# Reading mutations in a nanobody against a RelE/ParE family toxin

The starting design is a nanobody modelled against the strands and helices of a type II toxin-antitoxin system RelE/ParE family toxin.

Starting nanobody: DVQLVESGGGLVQPGGSLRLSCAASGFTFSDYAMGWFRQAPGKEREFIGAITKNGKSVFYAVSEKGRFTISRDNSKNTLYLQMNSLRPEDTAVYYCAANRNILIILIQALYWGQGTLVTVSS

Target toxin: MRLVITRAATRDLAEIEAFIARDSASAARRFVLKLLDACEGLVDQPRAYAEVGVQNLRKRPFDDYLIFYRLSETVEIVRILHAARDWVRLLDPATD

All structures and binding effects here are computed, and none has been checked by experiment. Numbering is sequential along each chain, with no antibody scheme applied.

The binder's framework lies along the target's N-terminal strand. Binder Tyr60 forms backbone hydrogen bonds with target Leu3 and Ile5, while binder Val62 rests on target Val4, Thr6 and Glu76. Target Arg2 makes a salt bridge with binder Glu64 and hydrogen bonds with binder Tyr60, Phe68 and Thr69.

In the binder's CDR2 loop, Ser57 meets target Glu40, and Phe59 lies against target Leu3 and Leu36. In CDR3, Leu103 contacts target Leu13 and Glu17, and Leu106 contacts target Thr10. Each candidate is compared with its parent, the best design so far.

## S57A and F59I

What happens when CDR2 loses a hydroxyl and an aromatic ring?

Result: The candidate is a far poorer predicted binder. It has no reliable placement to compare with the parent's contacts at target Glu40, Leu3 and Leu36, and neither mutation can be blamed alone.

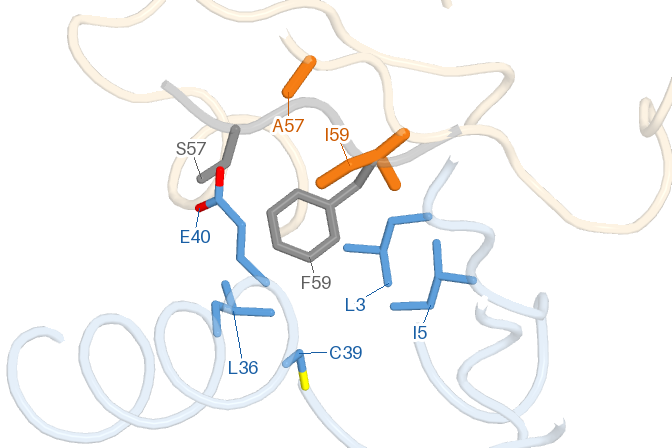
S57A and F59I near target Leu3, Leu36 and Glu40, with old side chains gray, new ones orange and target residues blue. These views use one predicted model apiece and draw its polar contacts as dashes; a bond that most other predictions lack is treated as absent in the text.

## F59M

How does methionine compare with binder Phe59?

Result: F59M is expected to hurt greatly. The parent's ring sits against target Leu3 and Leu36, whereas the candidate's position is uncertain. A flexible chain may cover these leucines less well than a flat, rigid ring, although both are hydrophobic.

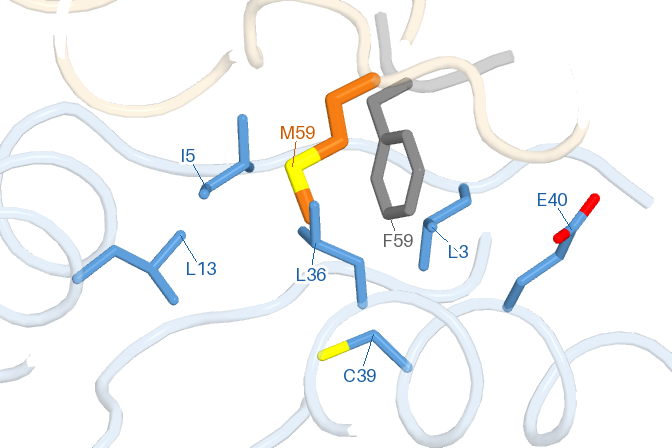
F59M among target Leu3, Ile5, Leu36 and Cys39.

## I102P

What does proline do in place of Ile102 in CDR3?

Result: It makes a much poorer predicted binder. Ile102 only grazes target Leu33 and Leu36, yet the candidate cannot be placed dependably. Proline restricts the backbone and may distort the loop.

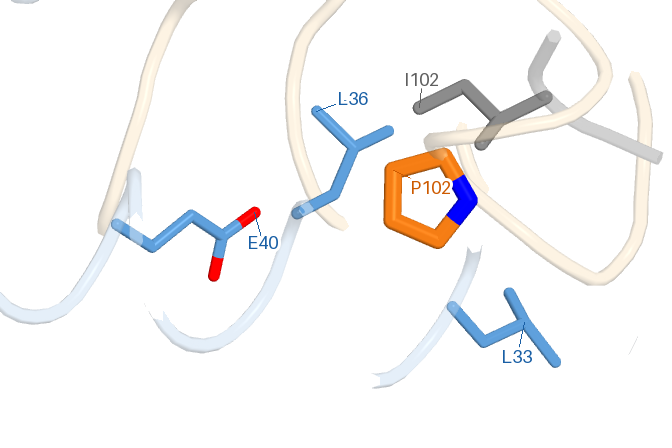
I102P beside target Leu33, Leu36 and Glu40.

## S57G and V58I

What follows from shrinking binder Ser57 and enlarging its neighbor Val58?

Result: The pair is expected to hurt badly. In the parent, Ser57 meets target Glu40 and Val58 brushes target Leu3, but no clear arrangement emerges for the candidate. Glycine may loosen CDR2, though this comparison cannot separate the mutations.

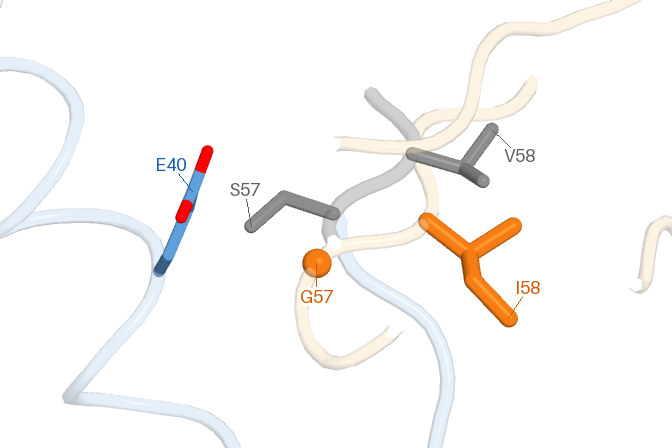
S57G and V58I with target Glu40.

## S57N and F59T

How do asparagine and threonine fare at these CDR2 positions?

Result: This is a far poorer predicted binder, with an unresolved interface. Small, polar threonine may be a poor substitute for the ring against target Leu3 and Leu36, but the change beside target Glu40 could also contribute.

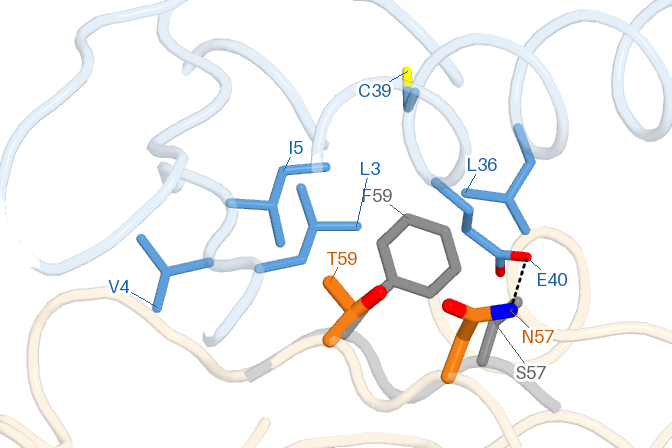
S57N and F59T near target Leu3, Ile5, Leu36 and Glu40.

## L103M

What if Leu103 in CDR3 becomes an unbranched methionine?

Result: L103M is expected to hurt substantially. Leucine lies against target Leu13 and Glu17, while methionine's contacts cannot be established. Hydrophobic character alone appears insufficient here.

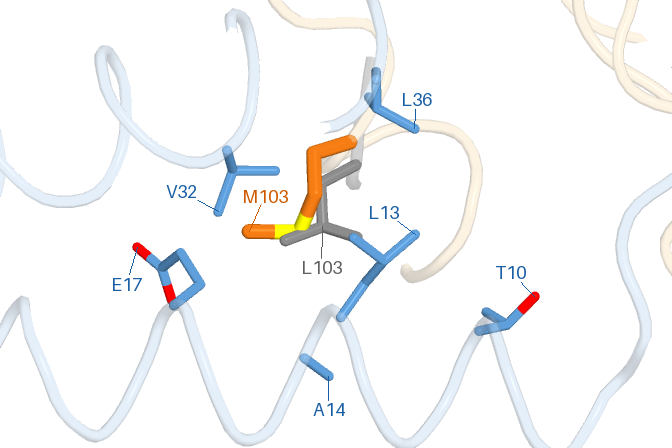
L103M near target Leu13, Ala14, Glu17 and Val32.

## N99S and Q108E

What comes of shortening Asn99 and giving position 108 a negative charge in CDR3?

Result: The candidate is a much poorer predicted binder. In the parent, Asn99 has no consistent target contact and Gln108 skims target Arg7. Glutamate could in principle attract that arginine, but there is no trustworthy placement, and the contacts leave the loss unexplained.

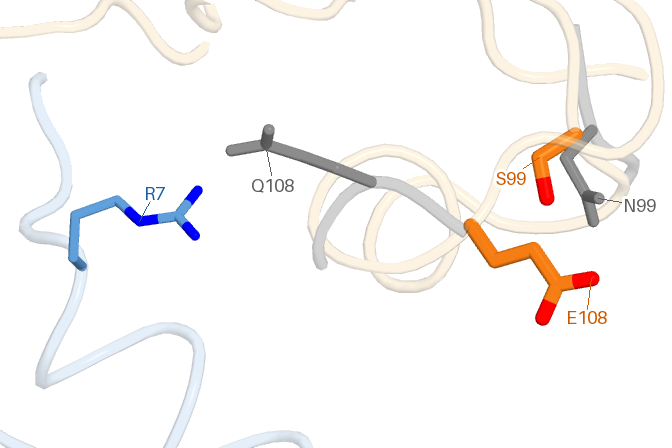
N99S and Q108E overlaid on the parent's pose, with target Arg7.

## V58I

What does an extra carbon at binder position 58 do on its own?

Result: Predicted binding is about unchanged, and the starting design remains the parent. Isoleucine, like valine, only brushes target Leu3. This suggests that glycine, alone or in combination, is the difficulty in the S57G and V58I pair.

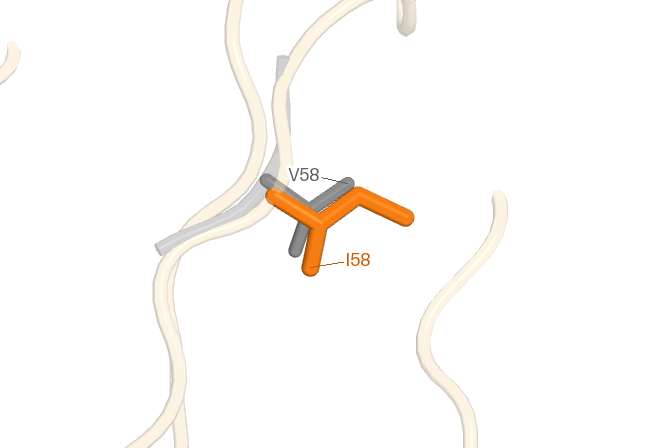
V58I, with no target residue near enough to be drawn.

## N101R and Q108E

How does CDR3 respond to gaining a positive and a negative charge?

Result: Together they are expected to hurt severely. Binder Asn101 lightly touches target Glu17 and Arg29, as binder Gln108 does target Arg7, but the new contacts are uncertain. Arginine could meet attraction or repulsion there, and neither mutation is isolated.

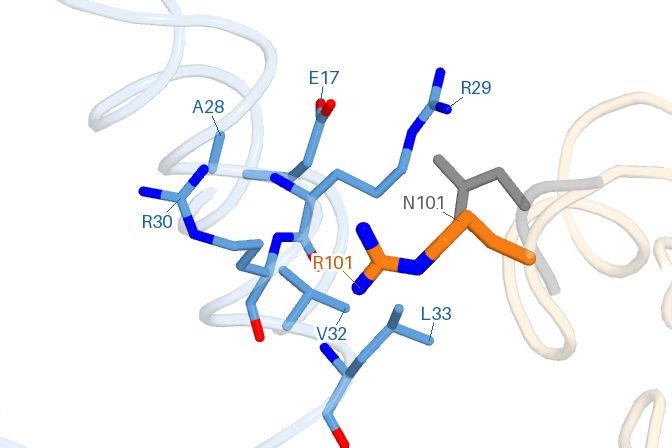
N101R overlaid on the parent's pose, near target Glu17, Arg29 and Leu33.

## I102F

What does an aromatic ring do at binder position 102?

Result: I102F gives a far poorer predicted binder. Isoleucine's light contact with target Leu33 and Leu36 gives way to an ill-defined complex. Since proline also fares badly, the loop may depend on isoleucine's particular shape.

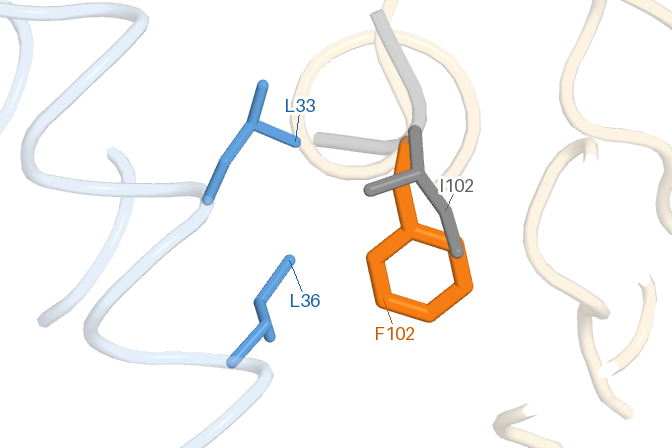
I102F beside target Leu33 and Leu36.

## S57T and I104G

What happens when Ser57 in CDR2 gains a methyl group and Ile104 in CDR3 loses its side chain?

Result: The candidate is a better predicted binder and becomes the parent, carrying both mutations forward. Thr57 keeps serine's contact with target Glu40 and adds a hydrogen bond to it. Position 104 has no lasting target contact before or after.

Elsewhere, binder Phe59 gains target Cys39 and Glu40, binder Asn101 gains target Leu33, and binder Leu103 loses target Leu13. Threonine may steady CDR2 while glycine lets CDR3 shift, but the credit belongs to the pair.

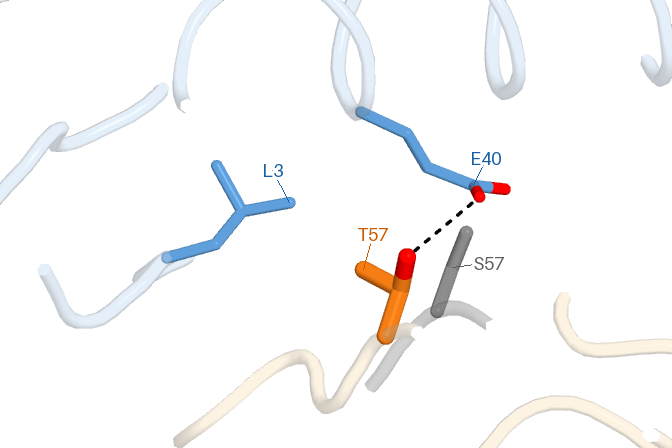
S57T with target Leu3 and Glu40.

## V58M

How does a longer side chain fare at position 58 in CDR2?

Result: V58M is expected to hurt greatly. Methionine only grazes target Leu3, just as valine does. Binder Phe59 loses target Glu40 while binder Val62 gains target Glu76, hinting at a shifted interface, though these changes hardly explain so large a loss.

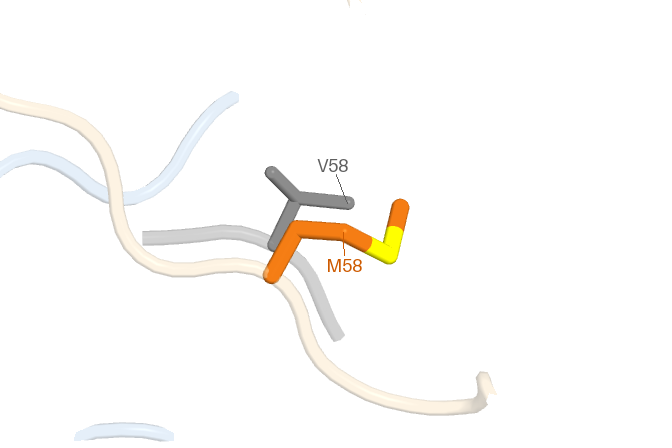
V58M, with no target residue within drawing range.

## T57R

What does a long, positively charged side chain do in place of binder Thr57?

Result: It yields a much poorer predicted binder. Arg57 still touches target Glu40 and forms a salt bridge with target Asp44, but the hydrogen bond to Glu40 disappears. Binder Phe59 loses target Cys39, and binder Val62 gains target Glu76. The new charge pair apparently cannot make up for threonine's compact fit.

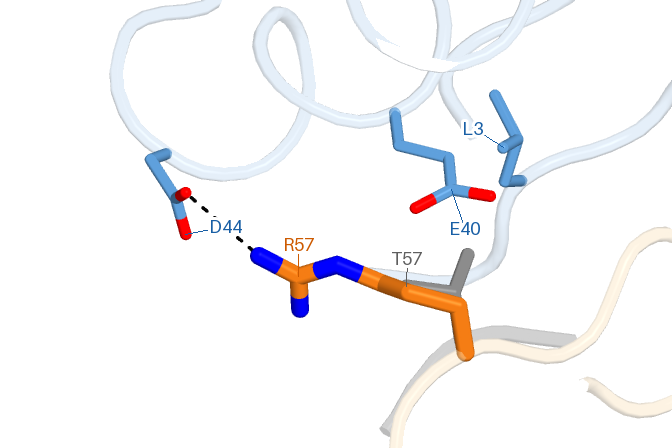
T57R with target Leu3, Glu40 and Asp44.

## F59E

What if binder Phe59 becomes glutamate?

Result: F59E is expected to hurt severely. The parent's ring spans target Leu3, Ile5, Leu36, Cys39 and Glu40, while the candidate finds no convincing position. Burying a charge in this mostly nonpolar patch, beside another acid, is probably costly.

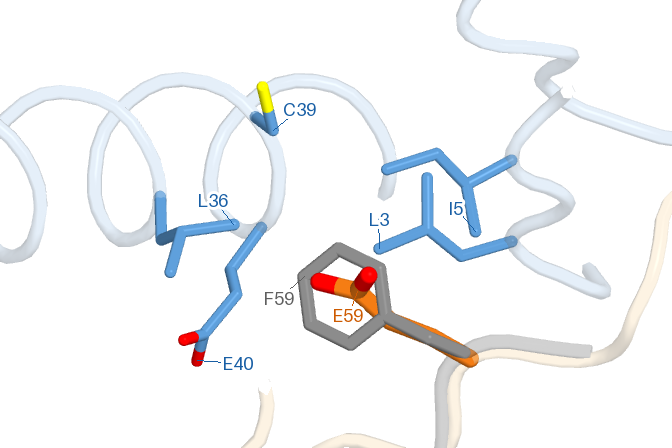
F59E overlaid on the parent's pose, among target Leu3, Ile5, Leu36, Cys39 and Glu40.

## F59L and L106I

How do two hydrophobic swaps, in CDR2 and CDR3, play out?

Result: The candidate is a far poorer predicted binder. Leu59 contacts target Leu3, Val4 and Ile5 on the strand but gives up Leu36, Cys39 and Glu40 on the helix. Binder position 106 moves from target Ile5, its partner in this parent, to Thr10. Binder Val62 gains a backbone hydrogen bond with target Ile5 and contact with target Glu76. Losing the bridge from strand to helix is a plausible cause, although L106I may share responsibility.

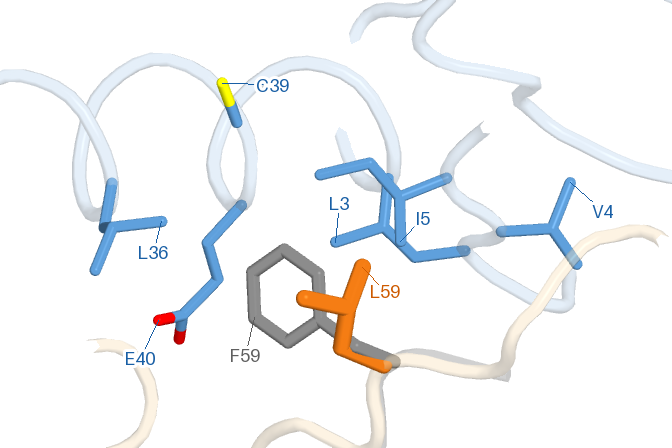
F59L among target Leu3, Val4, Ile5, Leu36, Cys39 and Glu40.

## L103D

What does a short, acidic side chain do in place of Leu103 in CDR3?

Result: L103D is expected to help, and this candidate becomes the parent. Leucine's contacts with target Glu17 and Val32 give way to aspartate's contact with target Leu33, with its negative charge close to that of Glu17. Meanwhile, binder Leu106 gains target Leu36 and binder Ile107 gains target Leu13. This hydrophobic packing elsewhere in the loop may outweigh the repulsion.

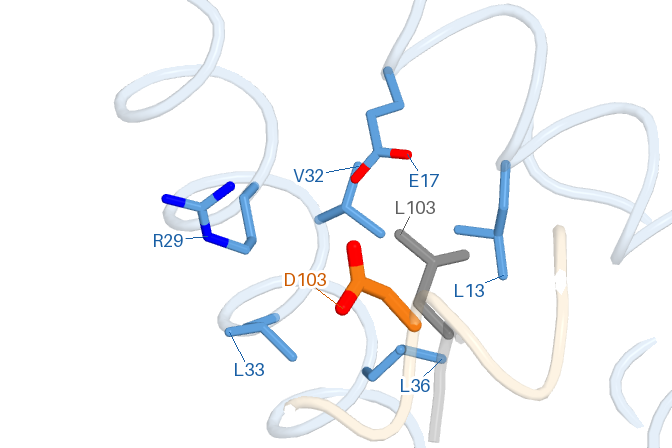
L103D near target Leu13, Glu17, Val32 and Leu33.

## D103F

What does a large, aromatic side chain do in place of binder Asp103?

Result: It makes a better predicted binder and is kept. Phe103 trades aspartate's contact with target Leu33 for target Leu13, Ala14, Glu17, Arg29 and Val32. Binder Ile102 gains target Leu36, while binder Leu106 and Ile107 lose target Leu36 and Leu13, respectively. The ring probably helps by covering a broad helical surface and removing the like charge beside Glu17.

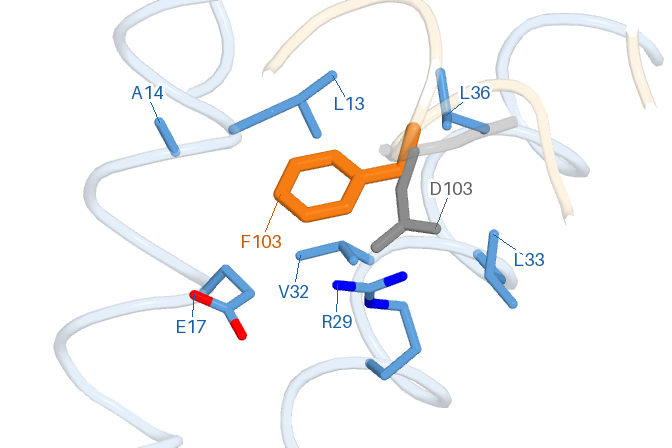
D103F among target Leu13, Ala14, Glu17, Arg29 and Val32.

## S57T, I104G and L103F together

The best design overall carries these three changes and is a far better predicted binder than the start, with a confidently modelled interface.

Final nanobody: DVQLVESGGGLVQPGGSLRLSCAASGFTFSDYAMGWFRQAPGKEREFIGAITKNGKTVFYAVSEKGRFTISRDNSKNTLYLQMNSLRPEDTAVYYCAANRNIFGILIQALYWGQGTLVTVSS

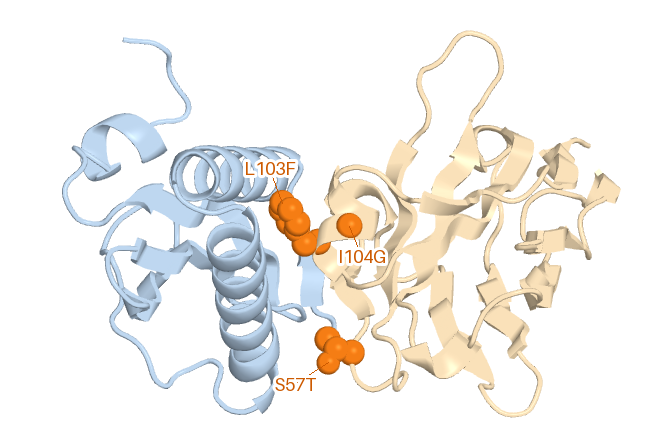
The whole final complex, with the target pale blue, the binder pale orange and side chains that differ from the start as orange spheres.

## What this target wants from a binder

The predictions favor phenylalanine at two binder positions. Phe59 joins the target's strand at Leu3 and Ile5 to its helix at Leu36, Cys39 and Glu40, and every candidate that replaces it fares far worse. Phe103 covers the helical surface around target Leu13, Glu17 and Val32. Shape and loop arrangement seem to count there beyond hydrophobicity, since aspartate improves on leucine in one parent and methionine falls far short in another.

Between these positions, the favored design keeps binder Tyr60 paired with the target strand, Val62 against target Val4 and Thr6, and Glu64 in a salt bridge with target Arg2, although no candidate tests these residues. It also has a small hydrogen-bonding Thr57 facing target Glu40, introduced together with Gly104.

At binder position 58 the predictions accept valine or isoleucine, and at 102 they prefer isoleucine. They argue against methionine at 58 or 103, arginine at 57, proline or phenylalanine at 102, Q108E paired with N99S or N101R, and giving up the ring at 59.